Shaping a minibinder for the cell fate regulator YlbF

The target is YlbF from Thermoactinomycetaceae, a member of the YheA/YmcA/DUF963 family linked to sporulation, competence and biofilm development. Its binding site is mostly helical, with a short loop, and mixes greasy, polar and charged side chains.

Target sequence: MNPYDKAHELARALTDSEELTALLEAKRLVEQDPNDKLLMESFRQKQMEMSTYQMQGTEPSKELTEEWTKLVTEVSGKPNLAQYLEAEGRVGQLMQDINRILAAPFEELNDSDQG

The starting minibinder has 88 residues: MSRRRRRRRRRAERRAIRIEIQLFRAELNVLLSFNGGPDSDELRDFEDEAVKRAEDAPDLKEIIRIFREGFREFIKLLNELARRRRRA

This is the structural model for those sequences.
């Protein structure tokens, strides 16, 4: 069994998947509306700022947390933005599941956890 | 009328909650990928428990607080697991 052939088949399956198709359509709708595009850019900027605190394991300020709460609520209330984020989440979940399958053969190499 | 308005608010907040939960899971996956470990039952149990606590929370503010605490604990867990691998 050739793993490169199967990887190409997986990539084709991903390309044809309902999850990725929905994400690409949702992205197109967001990019066609200047207001949605600008709000998504603001959301991504704030997401990155929050990610800095998350990566360091430190607590963000009360002001930043309130801004994030407001922004998550705002994007979730815009139909095209919410649809895009939801589609992104479904693709992310699909990829997480695939990565778990791909990782399973390598679990035997981690003998320290069997102790 | 006031009831209809409250129902629309509840739907919108539930959608925001679902999105915040998926953002949390996505951020944990990024942290796991950068730390090079395969998923372990311990890390998966941690993620599921944090989400379960968030689903019982009364509003989005509390969910965000739970996830900020969860990130700090997750990073501690990753660091502990990494140290065990280096010493083994």
């Amino acid at each position: 069994m050739n793993p490169y052939d199967k990887a190409h088949e997986l990539a084709r399956a991903l390309t044809d998947s309902e999850e990725l198709t929905a994400l690409l359509e949702a992205k197109r709708l967001v990019e066609q509306d200047p207001n949605d595009k600008l709000l998504m850019e603001s959301f991504r900027q704030k997401q990155m700022e929050m990610s800095t605190y998350q990566m360091q394991g430190t607590e963000p300020s009360k002001e930043l947390t309130e801004e994030w709460t407001k922004l998550v609520t705002e994007v979730s209330g815009k139909p095209n933005l919410a649809q895009y984020l939801e589609a992104e989440g479904r693709v992310g979940q699909l990829m997480q599941d695939i990565n778990r399958i791909l990782a399973a053969p390598f679990e035997e190499l981690n003998d320290s956890d069997q102790g | 009328m006031s009831r209809r308005r409250r129902r629309r608010r509840r739907r919108a907040e539930r959608r925001a909650i679902r999105i915040e939960i998926q953002l949390f899971r996505a951020e944990l996956n990024v942290l796991l990928s950068f730390n090079g470990g395969p998923d372990s039952d311990e890390l998966r149990d941690f993620e599921d428990e944090a989400v379960k606590r968030a689903e019982d929370a009364p509003d989005l503010k509390e969910i965000i607080r739970i996830f900020r605490e969860g990130f700090r604990e997750f990073i501690k867990l990753l660091n502990e697991l990494a140290r065990r691998r280096r010493r083994a």

None of these binders has been made or tested, so every structure and outcome is computed. Replacements are always in the binder, and each design is built on and compared with the current lead, initially the starting sequence.

Design 1 changes arginine 18 to tyrosine and leucine 60 to methionine. Arg18 grazes target Glu86, while Leu60 rests on target Thr69 and Val72. Should we expect a boost in binding?

Result: No, expect a steep decline. No reliable pose emerges, so contacts cannot show which replacement is responsible.

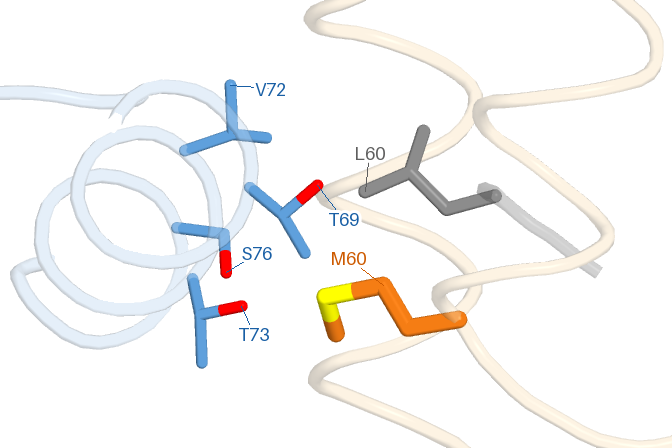
Leucine 60 to methionine near target Thr69, Val72 and Ser76, with the old side chain gray, the new one orange and target residues blue. Dashes in these pictures mark polar contacts in a single prediction; a bond that most other predictions lack is treated as absent in the text.

Design 2 changes phenylalanine 67 to lysine and isoleucine 75 to arginine. Phe67 has no lasting contact, and Ile75 skims target residues Gln54 through Gly57. Does this bring stronger binding?

Result: Yes, stronger binding is predicted, and this becomes the current lead. Lys67 only brushes target Gln54, and Arg75 target Met55. The pose shifts, settling binder Ala16 on target Val72 and binder Glu20 against target Trp68. That repositioning may matter more than either new side chain's contacts.

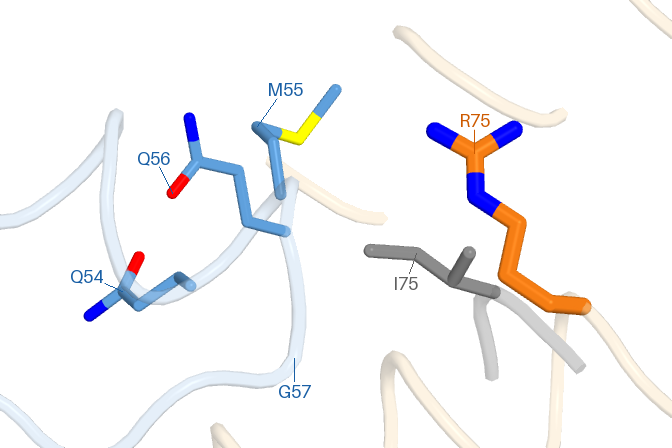
Isoleucine 75 to arginine beside target Gln54, Met55, Gln56 and Gly57.

Design 3 changes alanine 12 to isoleucine and asparagine 29 to tyrosine. Ala12 just reaches target Thr73, Ser76 and Gly77, and Asn29 lies against target Gln96. Does binding drop?

Result: No, it climbs in the model, and both replacements are kept. Ile12 nestles against target Ser76 and Gly77, Tyr29 stays on target Gln96, and the pose shifts again. Small target residues plausibly leave room for isoleucine to fill, though tyrosine may contribute too.

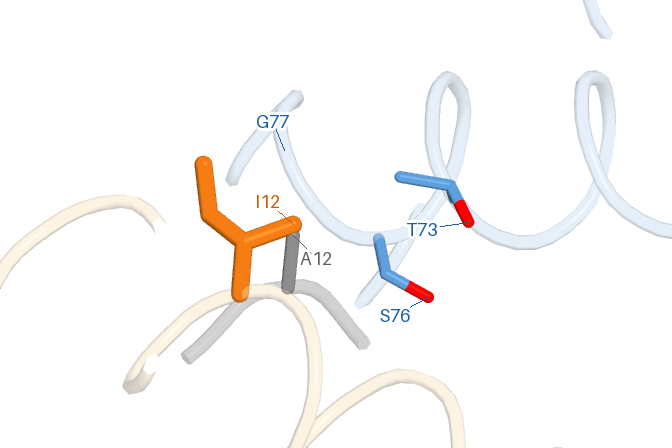
Alanine 12 to isoleucine beside target Thr73, Ser76 and Gly77.

Design 4 changes alanine 16 to valine, glutamate 20 to phenylalanine, isoleucine 64 to leucine and arginine 68 to glutamate. Ala16 and Glu20 touch target Val72, and Glu20 hydrogen-bonds to target Trp68. Ile64 grazes that target helix, while Arg68 forms a salt bridge with target Glu59. This set would impair recognition: true?

Result: True, predicted recognition suffers badly, with no dependable pose. Possible causes include crowding, a lost hydrogen bond and repulsion from target Glu59.

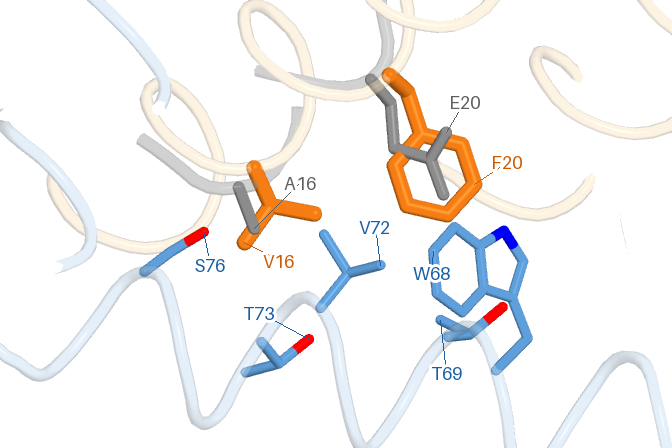
Glutamate 20 to phenylalanine and alanine 16 to valine near target Trp68, Val72 and Ser76.

Design 5 changes arginine 5 to glutamate and leucine 77 to isoleucine. Neither old residue steadily touches the target. Should we expect a boost?

Result: No, expect about the same binding, so the current lead stays. Both new residues also lack steady contact, which probably explains why even a charge reversal passes unnoticed.

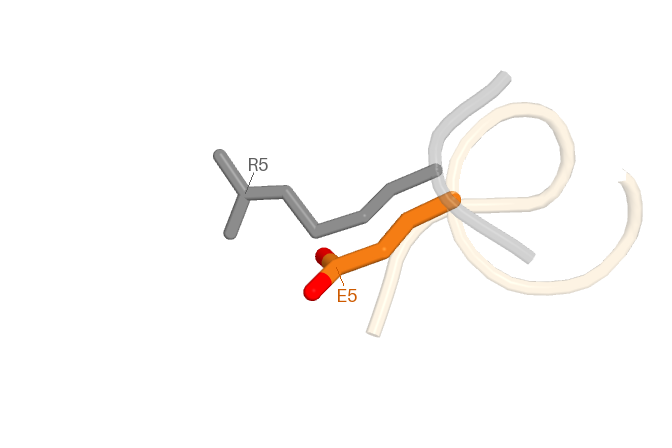
Arginine 5 to glutamate, with no target residue close enough to draw.

Design 6 changes glutamate 27 to glycine and phenylalanine 71 to glutamine. Glu27 brushes target Gln54, and Phe71 leans on it. Does stronger binding follow?

Result: No, modelled binding weakens sharply. Both new residues hydrogen-bond to target Gln54, glycine through its backbone, but binder Ala16 and Ile19 lose contacts. The new bonds may not repay the loss of an aromatic ring or the loosening of a helix by glycine.

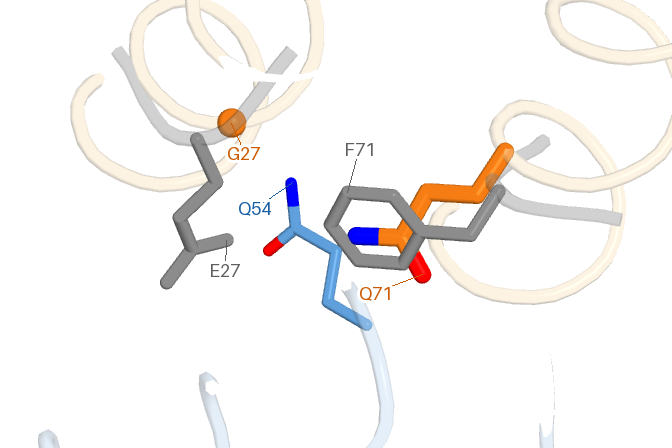
Phenylalanine 71 to glutamine and glutamate 27 to glycine around target Gln54.

Design 7 changes glutamate 27 to arginine and phenylalanine 34 to tyrosine. Glu27 lightly touches target Gln54, and Phe34 sits on target Met55. Does binding drop?

Result: No, it holds roughly steady in the prediction, and neither replacement is kept. Arg27 hydrogen-bonds to target Gln54, while Tyr34 loses its hold on target Met55. Gain and loss may cancel.

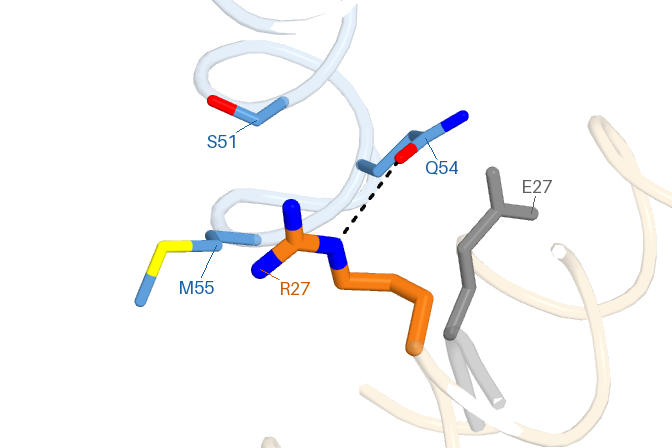
Glutamate 27 to arginine near target Ser51, Gln54 and Met55.

Design 8 changes leucine 31 to phenylalanine and glutamate 47 to valine. Leu31 contacts target Met55, and Glu47 forms a salt bridge with target Arg100. This pair would impair recognition: true?

Result: Not true; computed recognition stays about level, and the current lead stands. Phe31 preserves the greasy contact with target Met55. Val47 gives up the salt bridge, suggesting that it is dispensable here.

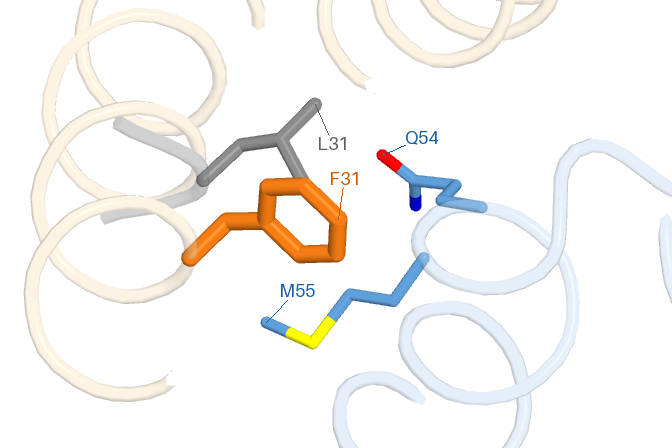
Leucine 31 to phenylalanine beside target Gln54 and Met55.

Design 9 changes glutamate 27 to aspartate, isoleucine 64 to valine, arginine 68 to leucine and lysine 76 to arginine. Glu27 grazes target Gln54, and Ile64 target Thr65, Trp68 and Thr69. Arg68 pairs with target Glu59, while Lys76 has no steady partner. Should we expect a boost?

Result: Yes, a boost is predicted, and all four enter the current lead. Asp27 hydrogen-bonds to target Ser51 and touches target Met55. Val64 meets target Thr65, Leu68 lies on target Gly57 and Glu59, and Arg76 stays free. Binder Val30 and Phe71 also reach target Met55. Shorter side chains may permit a closer fit, but no single replacement can take the credit.

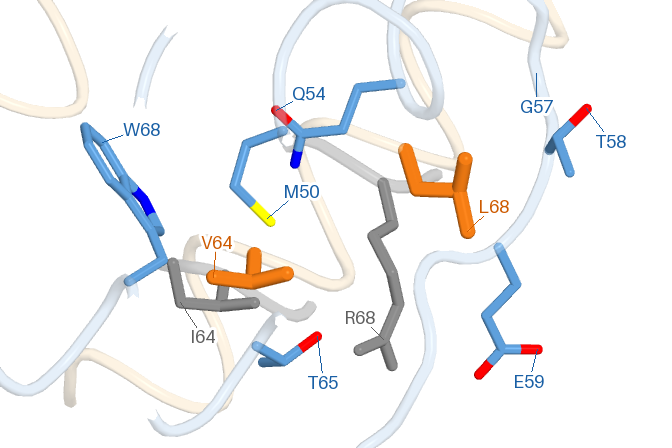
Arginine 68 to leucine and isoleucine 64 to valine near target Gly57, Glu59, Thr65 and Trp68.

Design 10 changes glutamate 20 to leucine and glutamine 22 to glycine. Glu20 hydrogen-bonds to target Trp68, and Gln22 to the backbone of target Leu85. Does this bring stronger binding?

Result: No, predicted binding is far weaker. Leu20 still touches target Trp68, but Gly22 has no steady contact. Losing both hydrogen bonds is a likely cause.

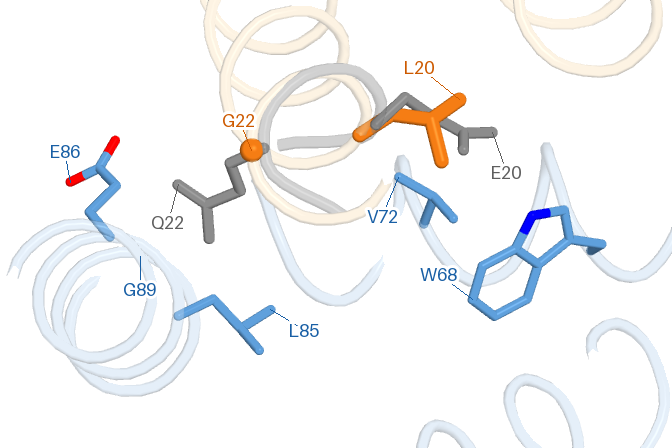
Glutamate 20 to leucine and glutamine 22 to glycine near target Trp68, Val72 and Leu85.

Design 11 changes arginine 4 to serine and arginine 15 to valine. Arg4 has no lasting contact, while Arg15 touches target Ala82 and forms a salt bridge with target Glu86. Does binding drop?

Result: No, it holds about steady in the model, leaving the current lead in place. Ser4 stays free and Val15 rests on target Ser76. Binder Arg18 takes over the salt bridge, which may compensate.

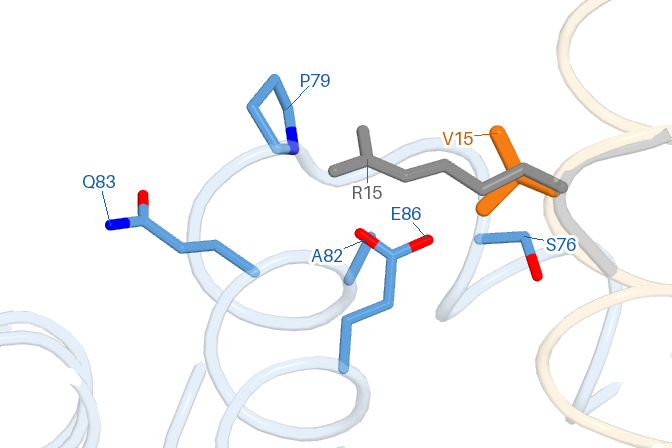
Arginine 15 to valine near target Ser76, Ala82 and Glu86.

Design 12 changes glutamine 22 to isoleucine and arginine 72 to serine. Gln22 and Arg72 hydrogen-bond to the target backbone at Leu85 and Gly57, respectively. This pair would impair recognition: true?

Result: True, modelled recognition is impaired. Ile22 leans on target Glu86, and Ser72 scarcely reaches target Gly57. Both backbone bonds disappear, as does the one from binder Asp27 to target Ser51, plausibly explaining the decline.

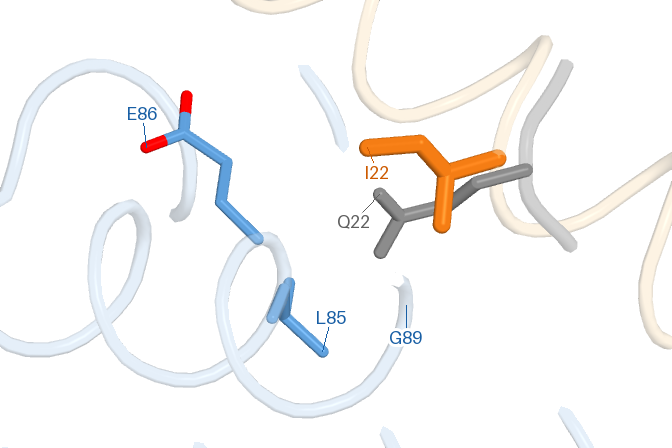
Glutamine 22 to isoleucine beside target Leu85, Glu86 and Gly89.

Design 13 changes arginine 15 to valine, glutamate 20 to leucine, aspartate 39 to alanine and alanine 50 to valine. Arg15 pairs with target Glu86 and Glu20 bonds to target Trp68. Asp39 grazes target Glu107, and Ala50 has no steady contact. Should we expect a boost?

Result: No, expect a large decline. Val15 meets target Ser76, while Ala39 and Val50 stay free. Leu20 contacts target Trp68 and Val72 but cannot hydrogen-bond through its side chain. Since Val15 is tolerated in design 11, position 20 is the main suspect.

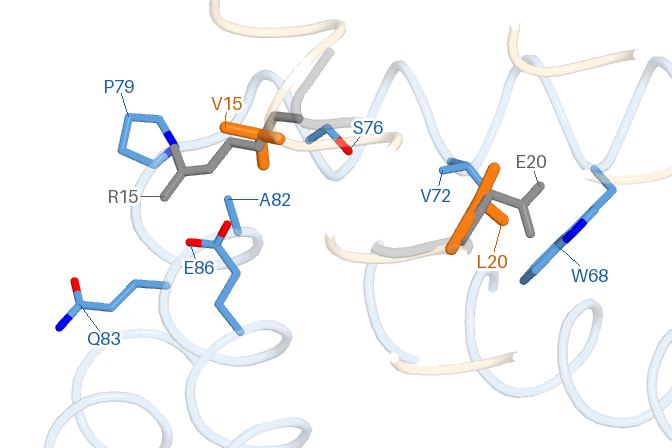
Arginine 15 to valine and glutamate 20 to leucine near target Trp68, Val72, Ser76 and Glu86.

Design 14 changes leucine 68 to tyrosine and arginine 72 to leucine. Leu68 covers target Gly57 and Glu59, and Arg72 bonds to the target backbone at Gly57. Does stronger binding follow?

Result: No, predicted binding roughly matches the current lead, which stays. Tyr68 hydrogen-bonds to the target backbone at Met50 and spreads over target Tyr53, Gln54, Glu59 and Pro60. Lost bonds from binder positions 72 and 27 may offset that gain.

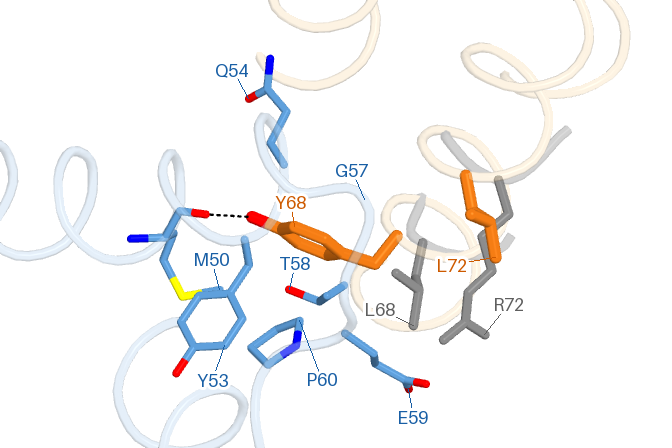
Leucine 68 to tyrosine and arginine 72 to leucine near target Met50, Tyr53, Gly57 and Glu59.

Design 15 changes arginine 15 to phenylalanine, glutamate 20 to leucine, leucine 31 to isoleucine and valine 64 to leucine. The old residues contact target Glu86, Trp68, Met55 and Thr65, respectively. Does binding drop?

Result: Yes, it drops heavily in the prediction. Phe15 covers target Ser76, Ala82 and Glu86, Ile31 stays on target Met55, and Leu20 and Leu64 touch target Trp68. The missing Glu20 hydrogen bond is again a suspect: greasy contact does not seem to substitute for it.

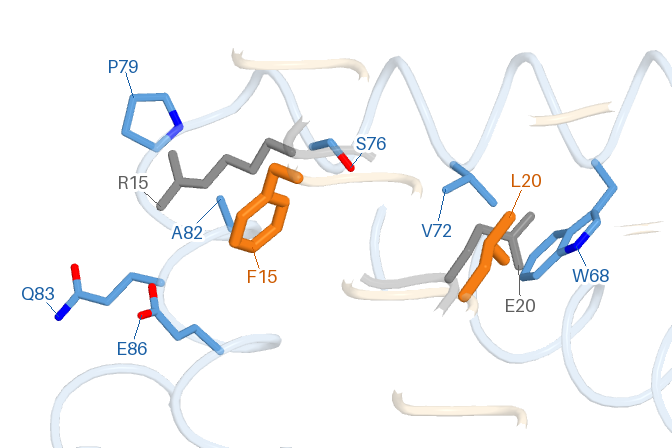
Arginine 15 to phenylalanine and glutamate 20 to leucine near target Trp68, Val72, Ala82 and Glu86.

Design 16 changes alanine 26 to glycine and leucine 31 to isoleucine. Ala26 brushes target Gln96, and Leu31 rests on target Met55. This pair would impair recognition: true?

Result: True, computed recognition falls steeply, and no pose is trustworthy. Glycine and isoleucine suit helices less well than the residues they replace, so either might unsettle the binder's first helix.

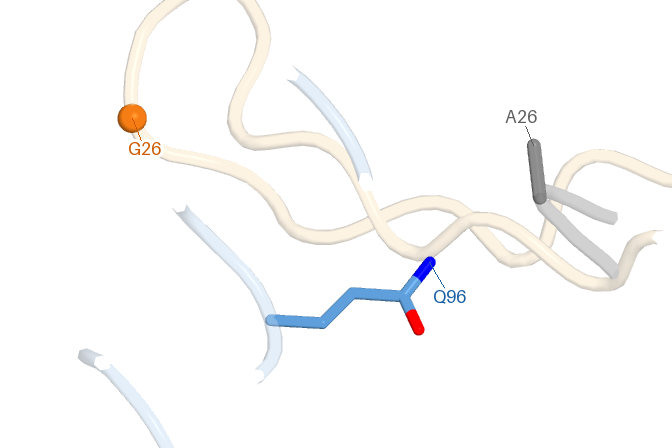
Alanine 26 to glycine near target Gln96, with the variant laid onto the earlier design's pose.

Design 17 changes alanine 16 to serine and leucine 31 to lysine. Ala16 sits against target Val72, and Leu31 against target Met55. Should we expect a boost?

Result: No, expect a severe decline, with no convincing pose. Both replacements put polar groups against greasy partners, a plausible cause.

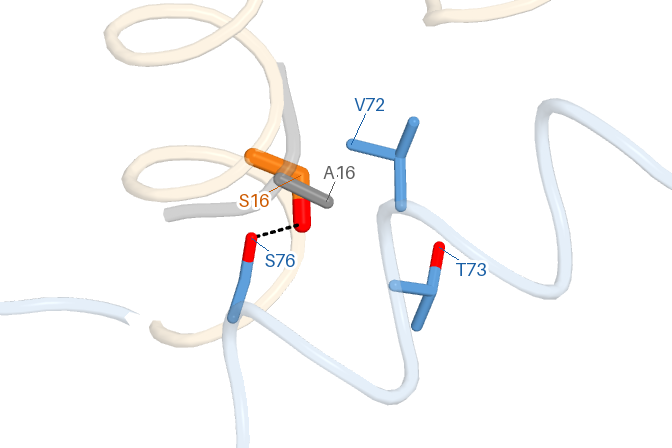
Alanine 16 to serine near target Val72, Thr73 and Ser76.

The best overall is design 9, which also carries the replacements from designs 2 and 3. Its interface is confidently modelled, and it is predicted to bind far better than the start.

Final sequence: MSRRRRRRRRRIERRAIRIEIQLFRADLYVLLSFNGGPDSDELRDFEDEAVKRAEDAPDLKEIVRIKLEGFREFRRLLNELARRRRRA

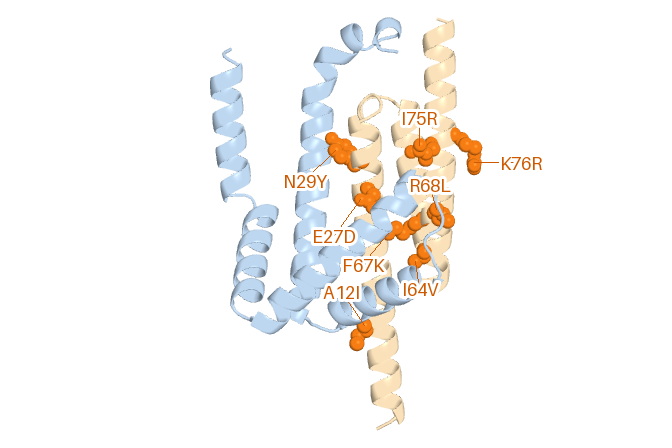
The final complex, with the target pale blue, the binder pale orange and side chains that differ from the start as orange spheres.

What does this target want? The predictions favor close, nonpolar contact from binder Ile12, Ala16, Ile19 and Leu23 along the target surface running from Trp68 to Leu85. Target Met55 gathers binder Val30, Leu31 and Phe71, with phenylalanine also tolerated at 31. Binder Leu60, Val64 and Leu68 extend the contact from target Thr69 to the Gly57 loop.

The predictions also favor specific hydrogen bonds: binder Glu20 to target Trp68, binder Gln22 to the target's Leu85 backbone, binder Asp27 to target Ser51 and binder Tyr29 to target Asn99. Binder Arg72 and Arg75 hold the target backbone at Gly57 and Met55. The salt bridges from binder positions 15 and 47 look more negotiable.

The models argue against nonpolar residues at binder position 20, glycine in the first helix, and giving up Ala16 or putting isoleucine or lysine at 31. Because replacements always come in groups, each warning is an inference from a recurring pattern.